# A minibinder against the acetyltransferase YwnH

The target is the phosphinothricin acetyltransferase YwnH from Bifidobacterium. The site combines a largely hydrophobic stretch of strands with neighbouring loops rich in aromatic and charged residues.

Target sequence: MHMPGMLKNMIEYSYRIATQNDIQAITDIYNAAVIRGGSSADITPRTYEQRKAWVESHHDPYAVFVTETVDDDGERRIIGFSALSVFYDRAGYDGVTDLAYYIDPQWQGRGVGTYTLTKLLEECRKRNMRKACGIIFADNAGSIALMKRFSFTQFGLMPTAATDSTGTMRDMSYWYLDL

Starting binder, 68 residues: MPFLDDDDPESRRKNEIAEQVLREYGLSPDNVGAFVVAAHAVRIAKENGKSDEQLRAQLRPVAEWGAR

Co-folded model of the target and the binder:
């Protein structure tokens, strides 16, 4: 929604399917999260080729997306990525997707997570997904807040489930949303 | 997060352990959420070389949460 006279003050985000040209940005954003800890069970940074393979493994109806903005210099910049991944590789789970979303640290706290999850759930519905799942560390306050904001229901907890790059053993929480 | 579901003897044994623990807490196969979390615990245990005893110990608090 536009209001005349206020357009120049809007932060504008856009959302699109990822292409091969986005793999470096996706790798950089993911590895920043790995190195910081608290949001991924990977303990070491992934290579470009590992993230390329991960992106390429997503086949319709599953997909990888990027969130973009126009920076202060007027250039388009990838500030996040998100994905609809296979939840479980049994046919009875078709239509259930595992959500991933990662935001560039420099853009955290600016509504990018809310925007991205809004768009990701729109994609879920367009693709006729039945359920969306989040599998996130129980102490990842930002992701937990997003789960609650979007009315996900917690269906599980695994205490001491995995170690992240900081060496901290963390509990894993499991969330779903009916679509 | 993909779950491994190989038919090798280790996977079958660990899956049986998970089913046994969930059953001990009164969780039927219709409790899809509990079984999903337990399946994830089995995958982690296999990937990290955990013993059957270590898996059983991990599954008890999973089942306790699911039985609430």
């Amino acid at each position: 929604m536009h209001m005349p006279g206020m357009l120049k003050n809007m932060i504008e985000y856009s959302y699109r399917i990822a292409t091969q040209n986005d793999i470096q940005a996706i790798t950089d954003i993911y590895n920043a999260a790995v190195i910081r800890g608290g949001s991924s069970a990977d303990i070491t940074p992934r290579t470009y080729e590992q993230r390329k393979a991960w992106v390429e493994s997503h086949h319709d109806p599953y997909a990888v997306f990027v969130t973009e903005t126009v920076d202060d210099d007027g250039e388009r910049r990838i500030i996040g990525f998100s994905a609809l991944s296979v939840f479980y590789d049994r046919a009875g789970y078709d239509g259930v997707t595992d959500l991933a979303y990662y935001i560039d640290p420099q853009w955290q706290g600016r509504g990018v997570g809310t925007y991205t999850l809004t768009k990701l759930l729109e994609e879920c519905r367009k693709r006729n997904m039945r359920k969306a799942c989040g599998i996130i560390f129980a102490d990842n306050a930002g992701s937990i807040a997003l789960m609650k904001r979007f009315s996900f229901t917690q269906f599980g907890l695994m205490p001491t489930a995995a170690t992240d790059s900081t060496g901290t053993m963390r509990d894993m929480s499991y969330w779903y949303l009916d679509l | 997060m993909p779950f491994l579901d190989d038919d090798d003897p280790e996977s079958r044994r660990k899956n049986e352990i998970a089913e046994q623990v969930l059953r001990e807490y009164g969780l039927s196969p219709d409790n899809v959420g509990a079984f999903v979390v337990a399946a994830h615990a089995v995958r982690i245990a296999k990937e990290n070389g955990k013993s059957d005893e270590q898996l059983r110990a991990q599954l008890r608090p999973v089942a306790e949460w699911g039985a609430r």

All structures and binding effects here are computed, not measured.

The binder's helix 2 lies across target Phe87, Tyr93, Phe155, Met158 and Tyr174, while its helix 3 follows the target from Gln154 to Pro159. Each round mutates the current lead, initially the starting binder.

## Helix 2 and the target's strands

Round 1 changes Val32 to Ile and Ile44 to Val. Compared with the current lead, this binder shows a large loss of predicted affinity. Val32 only grazes target Tyr93, whereas Ile44 rests against target Met158. The variant has no reliable docked position. Shortening residue 44 may uncover the methionine, but neither mutation is tested alone.

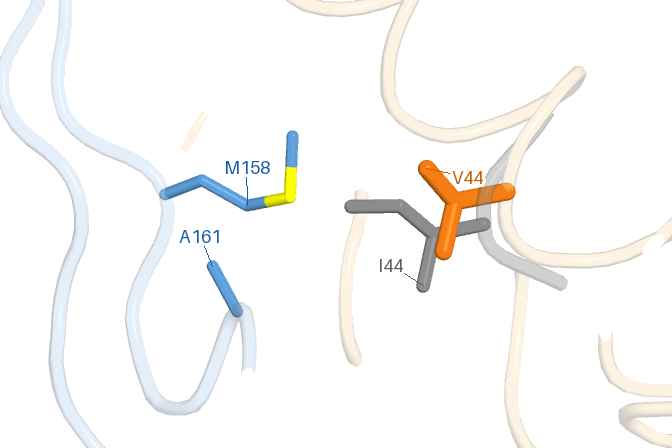
Ile44 to Val near target Met158 and Ala161, with the old side chain gray, the new one orange and target residues blue. Throughout, dashed lines are the polar contacts of just the one model drawn; the text goes by what most predictions agree on, which may be fewer bonds.

Round 2 changes His40 to Trp, and predicted affinity is sharply reduced. The histidine touches target Met158 and Tyr174 and hydrogen-bonds to the latter. With tryptophan, no convincing complex forms, probably because the larger ring cannot fit while preserving that bond.

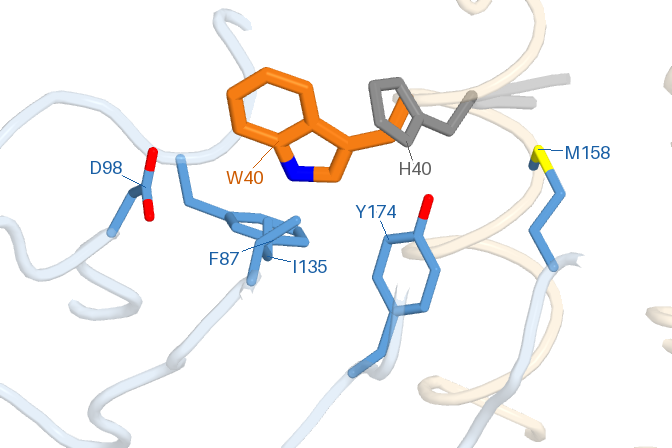
His40 to Trp among target Phe87, Asp98, Ile135, Met158 and Tyr174.

In round 3, Gly33 to Ala is neutral for predicted binding. The added methyl turns a glancing contact with target Phe155 into proper packing, to no clear advantage, so the lead keeps glycine.

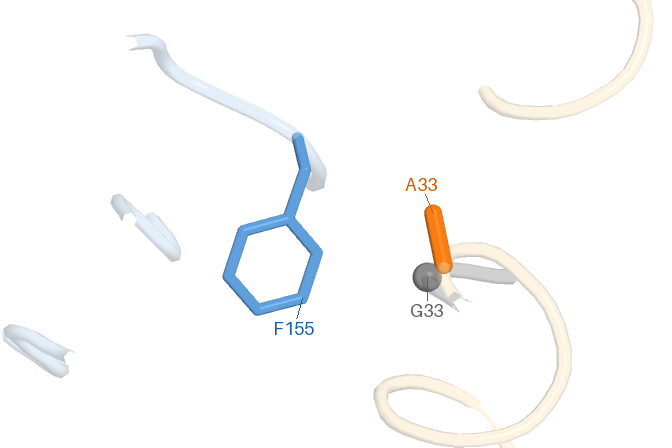
Gly33 to Ala beside target Phe155.

Round 4's variant, Ala41 to Pro, looks like a far worse binder in the prediction. Alanine sits against target Met158, while the proline variant finds no dependable placement. Proline lacks the amide hydrogen needed within a helix and likely distorts this binding face.

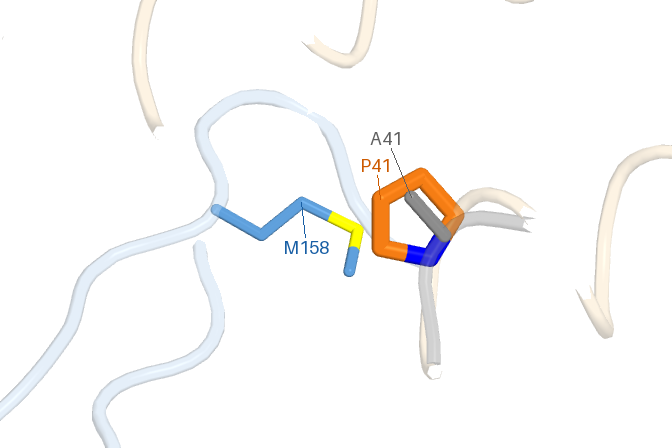
Ala41 to Pro near target Met158, superimposed on the earlier design's pose.

Round 5 combines His40 to Tyr with Val42 to Ile, and the variant is predicted to bind far worse than the lead. Its docking is uncertain. Val42 has no persistent target contact, so I suspect another oversized ring at position 40, although the pair cannot be separated.

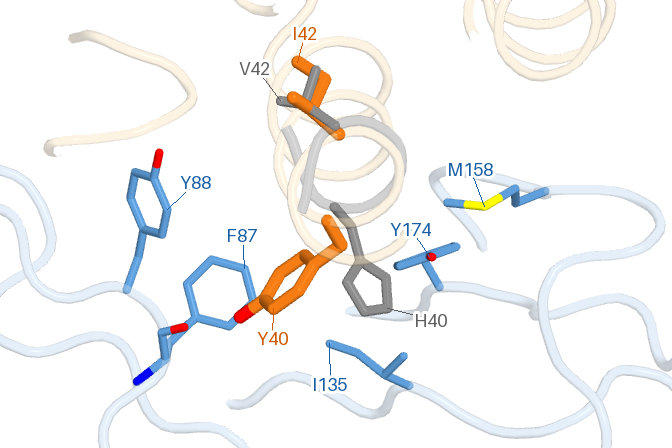
His40 to Tyr and Val42 to Ile, superimposed on the earlier pose, with target Phe87, Tyr88, Ile135, Met158 and Tyr174.

## Both helices around target Met158 and Phe155

Round 6 changes Val62 to Ile in helix 3, a probable impairment of predicted binding. Both side chains contact target Met158, and binder Arg43 now also meets target Tyr88. These contacts do not explain the loss, though the extra carbon may crowd a snug spot.

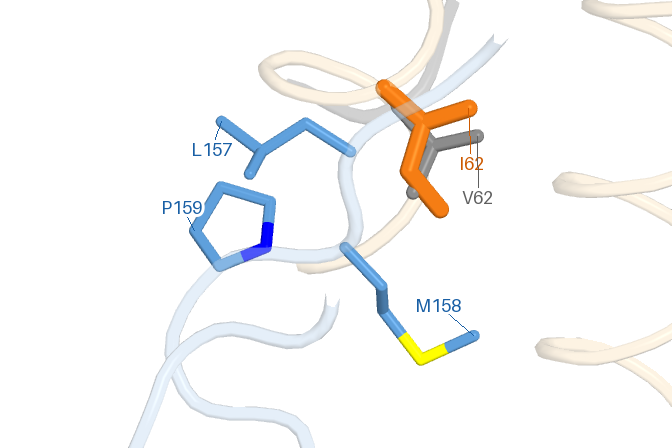
Val62 to Ile beside target Leu157, Met158 and Pro159.

In round 7, the binder carrying Val32 to Trp and Ala41 to Ile shows a steep drop in predicted affinity. No trustworthy binding mode emerges. Both mutations add bulk, one at the fringe by target Tyr93 and one directly against target Met158, and either could be responsible.

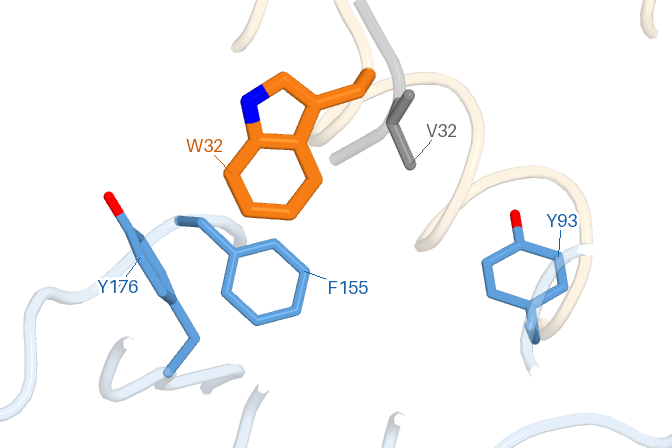
Val32 to Trp near target Tyr93, Phe155 and Tyr176.

Round 8 changes Gly33 to Asp, and computed affinity is greatly reduced, with no settled docking. Since alanine is tolerated here, the likely trouble is the larger, charged side chain, which would have to shed water beside the ring of target Phe155.

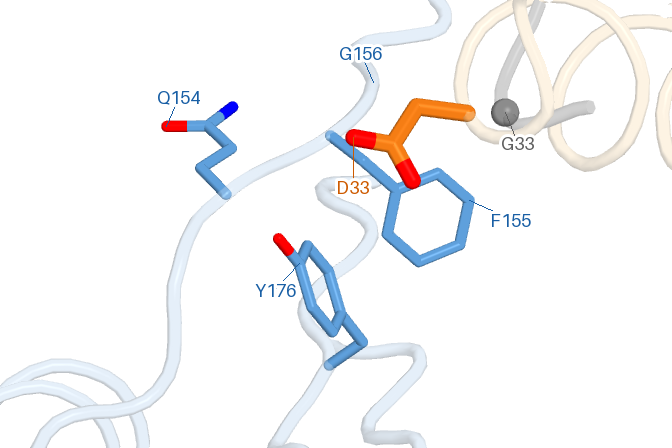
Gly33 to Asp, superimposed on the earlier pose, near target Gln154, Phe155, Gly156 and Tyr176.

In round 9, Pro61 to Gln together with Trp65 to Tyr is neutral for modelled binding. Glutamine retains the contact with target Pro159, and tyrosine covers target Gln154 through Leu157 as tryptophan does. A smaller ring seems sufficient along this strand. The starting binder remains the lead.

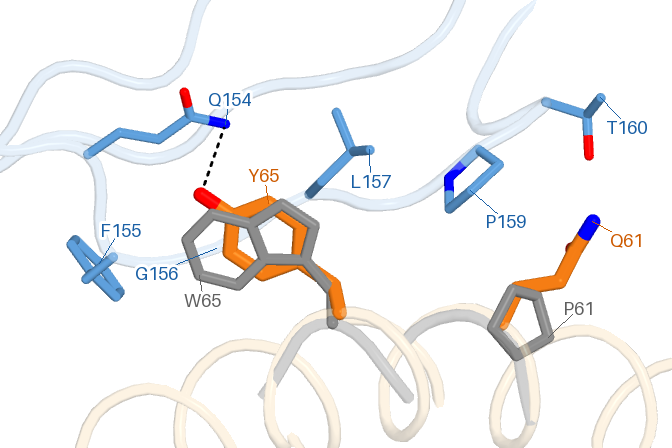
Trp65 to Tyr and Pro61 to Gln along target Gln154 to Leu157, Pro159 and Thr160.

## Helix 2 and the target's aromatic loop

Round 10's variant, Val36 to Phe, looks like a better binder in the prediction. Valine touches target Phe87, Tyr93 and Phe155. Phenylalanine gives up Tyr93, keeps the others, and reaches target Tyr88, Ile135 and Tyr174, apparently filling an aromatic hollow that valine leaves partly empty. Binder Arg43 also settles against target Tyr88, while the salt bridge from binder Asp5 to target Arg90 disappears. This becomes the current lead.

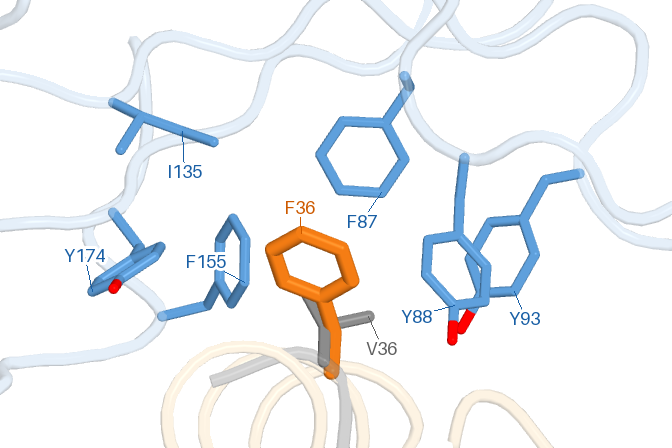
Val36 to Phe among target Phe87, Tyr88, Tyr93, Ile135, Phe155 and Tyr174.

Round 11 changes Ala39 to Thr, and the variant is predicted to bind worse than the new lead. Threonine presses against target Tyr88, which alanine only brushes, and the binder's Asp5 salt bridge returns. The contacts offer no explanation, but threonine's modest helix propensity might contribute.

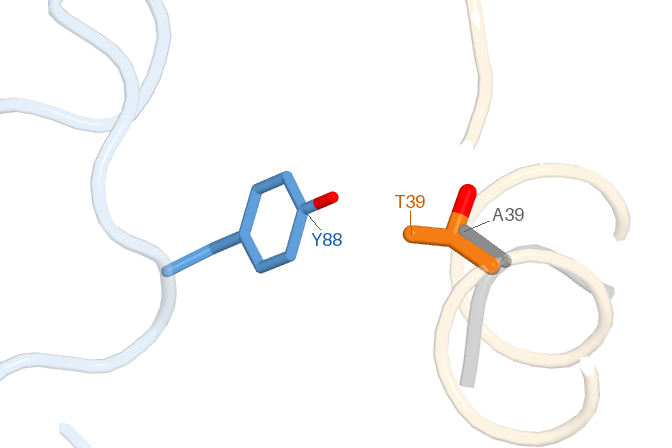
Ala39 to Thr beside target Tyr88.

## Helix 3 along the target strand

In round 12, Trp65 to Phe is a probable wash for predicted binding. Phenylalanine still spans target Gln154 through Leu157, and the binder's Asp5 bridge reappears. As with tyrosine, a flat aromatic face seems to be enough. The lead keeps tryptophan.

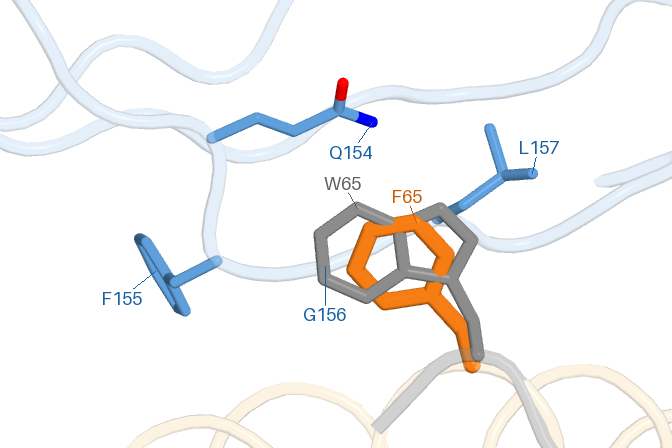
Trp65 to Phe along target Gln154, Phe155, Gly156 and Leu157.

In round 13, the binder carrying Trp65 to Phe and Gly66 to Gln shows a loss of predicted affinity. Where glycine has no steady contact, glutamine hydrogen-bonds to the backbone of target Phe155, but binder Phe65 now covers only target Gly156 and Leu157. Because Phe65 alone is neutral, the glutamine is the likely cause, perhaps by nudging the ring off the strand.

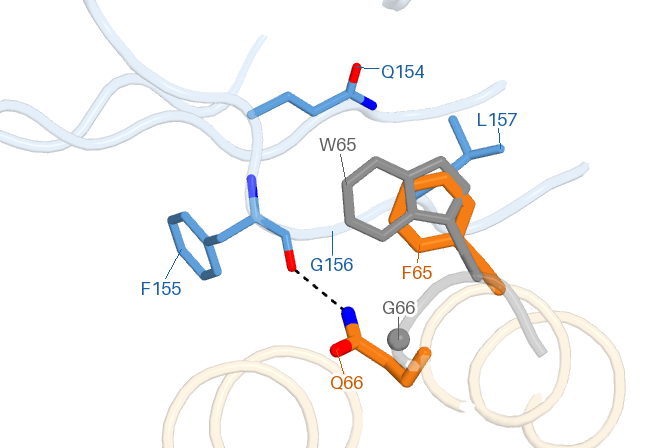
Trp65 to Phe and Gly66 to Gln near target Gln154, Phe155, Gly156 and Leu157.

Round 14 changes Val62 to Phe, and predicted affinity is severely reduced. Valine nestles against target Met158, whereas the phenylalanine variant cannot be placed reliably. Together with the milder loss from isoleucine, this suggests a space that penalizes growth beyond valine.

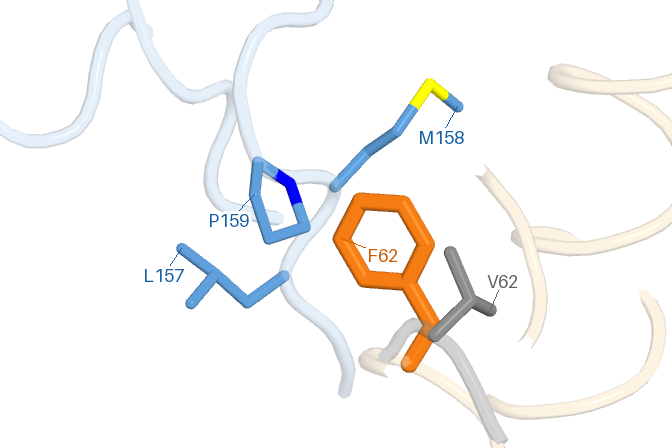
Val62 to Phe, superimposed on the earlier pose, near target Leu157, Met158 and Pro159.

## The flanks at target Tyr88 and Pro159

In round 15, Ala39 to Thr together with Pro61 to Gly is beneficial for predicted binding. Threonine again leans on target Tyr88, while glycine nearly gives up proline's contact with target Pro159. The binder's Asp5 bridge returns, and its Gln58 gains a hydrogen bond to the backbone of target Thr160. Since Thr39 alone does worse, the gain appears to need Gly61, by itself or in combination. Glycine may let helix 3 settle differently, and simply removing proline seems insufficient, given round 9. Both mutations are kept.

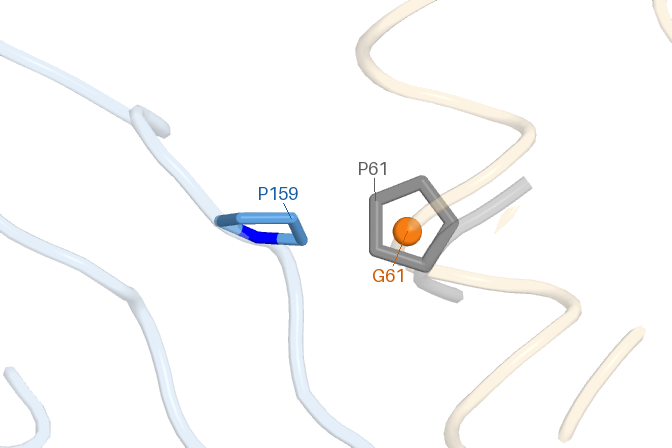
Pro61 to Gly beside target Pro159.

## The assembled interface

The best design overall carries Val36 to Phe, Ala39 to Thr and Pro61 to Gly. It is predicted to bind far better than the starting binder, with a confidently modelled interface.

Final binder: MPFLDDDDPESRRKNEIAEQVLREYGLSPDNVGAFFVATHAVRIAKENGKSDEQLRAQLRGVAEWGAR

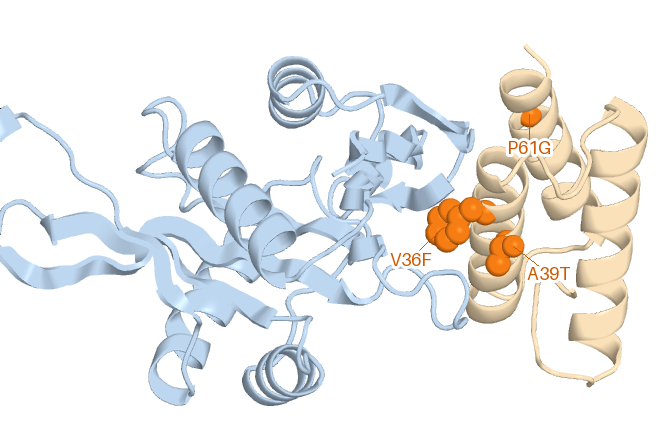
The final complex, with the target pale blue, the binder pale orange and side chains that differ from the start as orange spheres.

The predictions favor a binder that fills the hollow between target Phe87, Tyr88, Phe155 and Tyr174 with an aromatic ring at position 36, and surrounds target Met158 with closely fitted side chains: Val37, Ala41, Ile44 and Val62. They favor histidine at 40, hydrogen-bonded to target Tyr174, and an aromatic residue at 65, where Trp, Phe and Tyr all appear to serve. Gly61 is favored alongside Thr39, but Thr39 alone is not.

Polar contacts line the rim, from binder Arg43 to target Tyr88 and Asp89, binder Gln58 to the target backbone, and binder Asp5 to target Arg90. That last bridge comes and goes without tracking the outcome.

The predictions argue against large rings at 40, extra bulk at 62, proline at 41, aspartate at 33 and probably glutamine at 66. On this surface, added size is favored where there appears to be a hollow to fill, and an extra contact alone is no assurance of better predicted binding.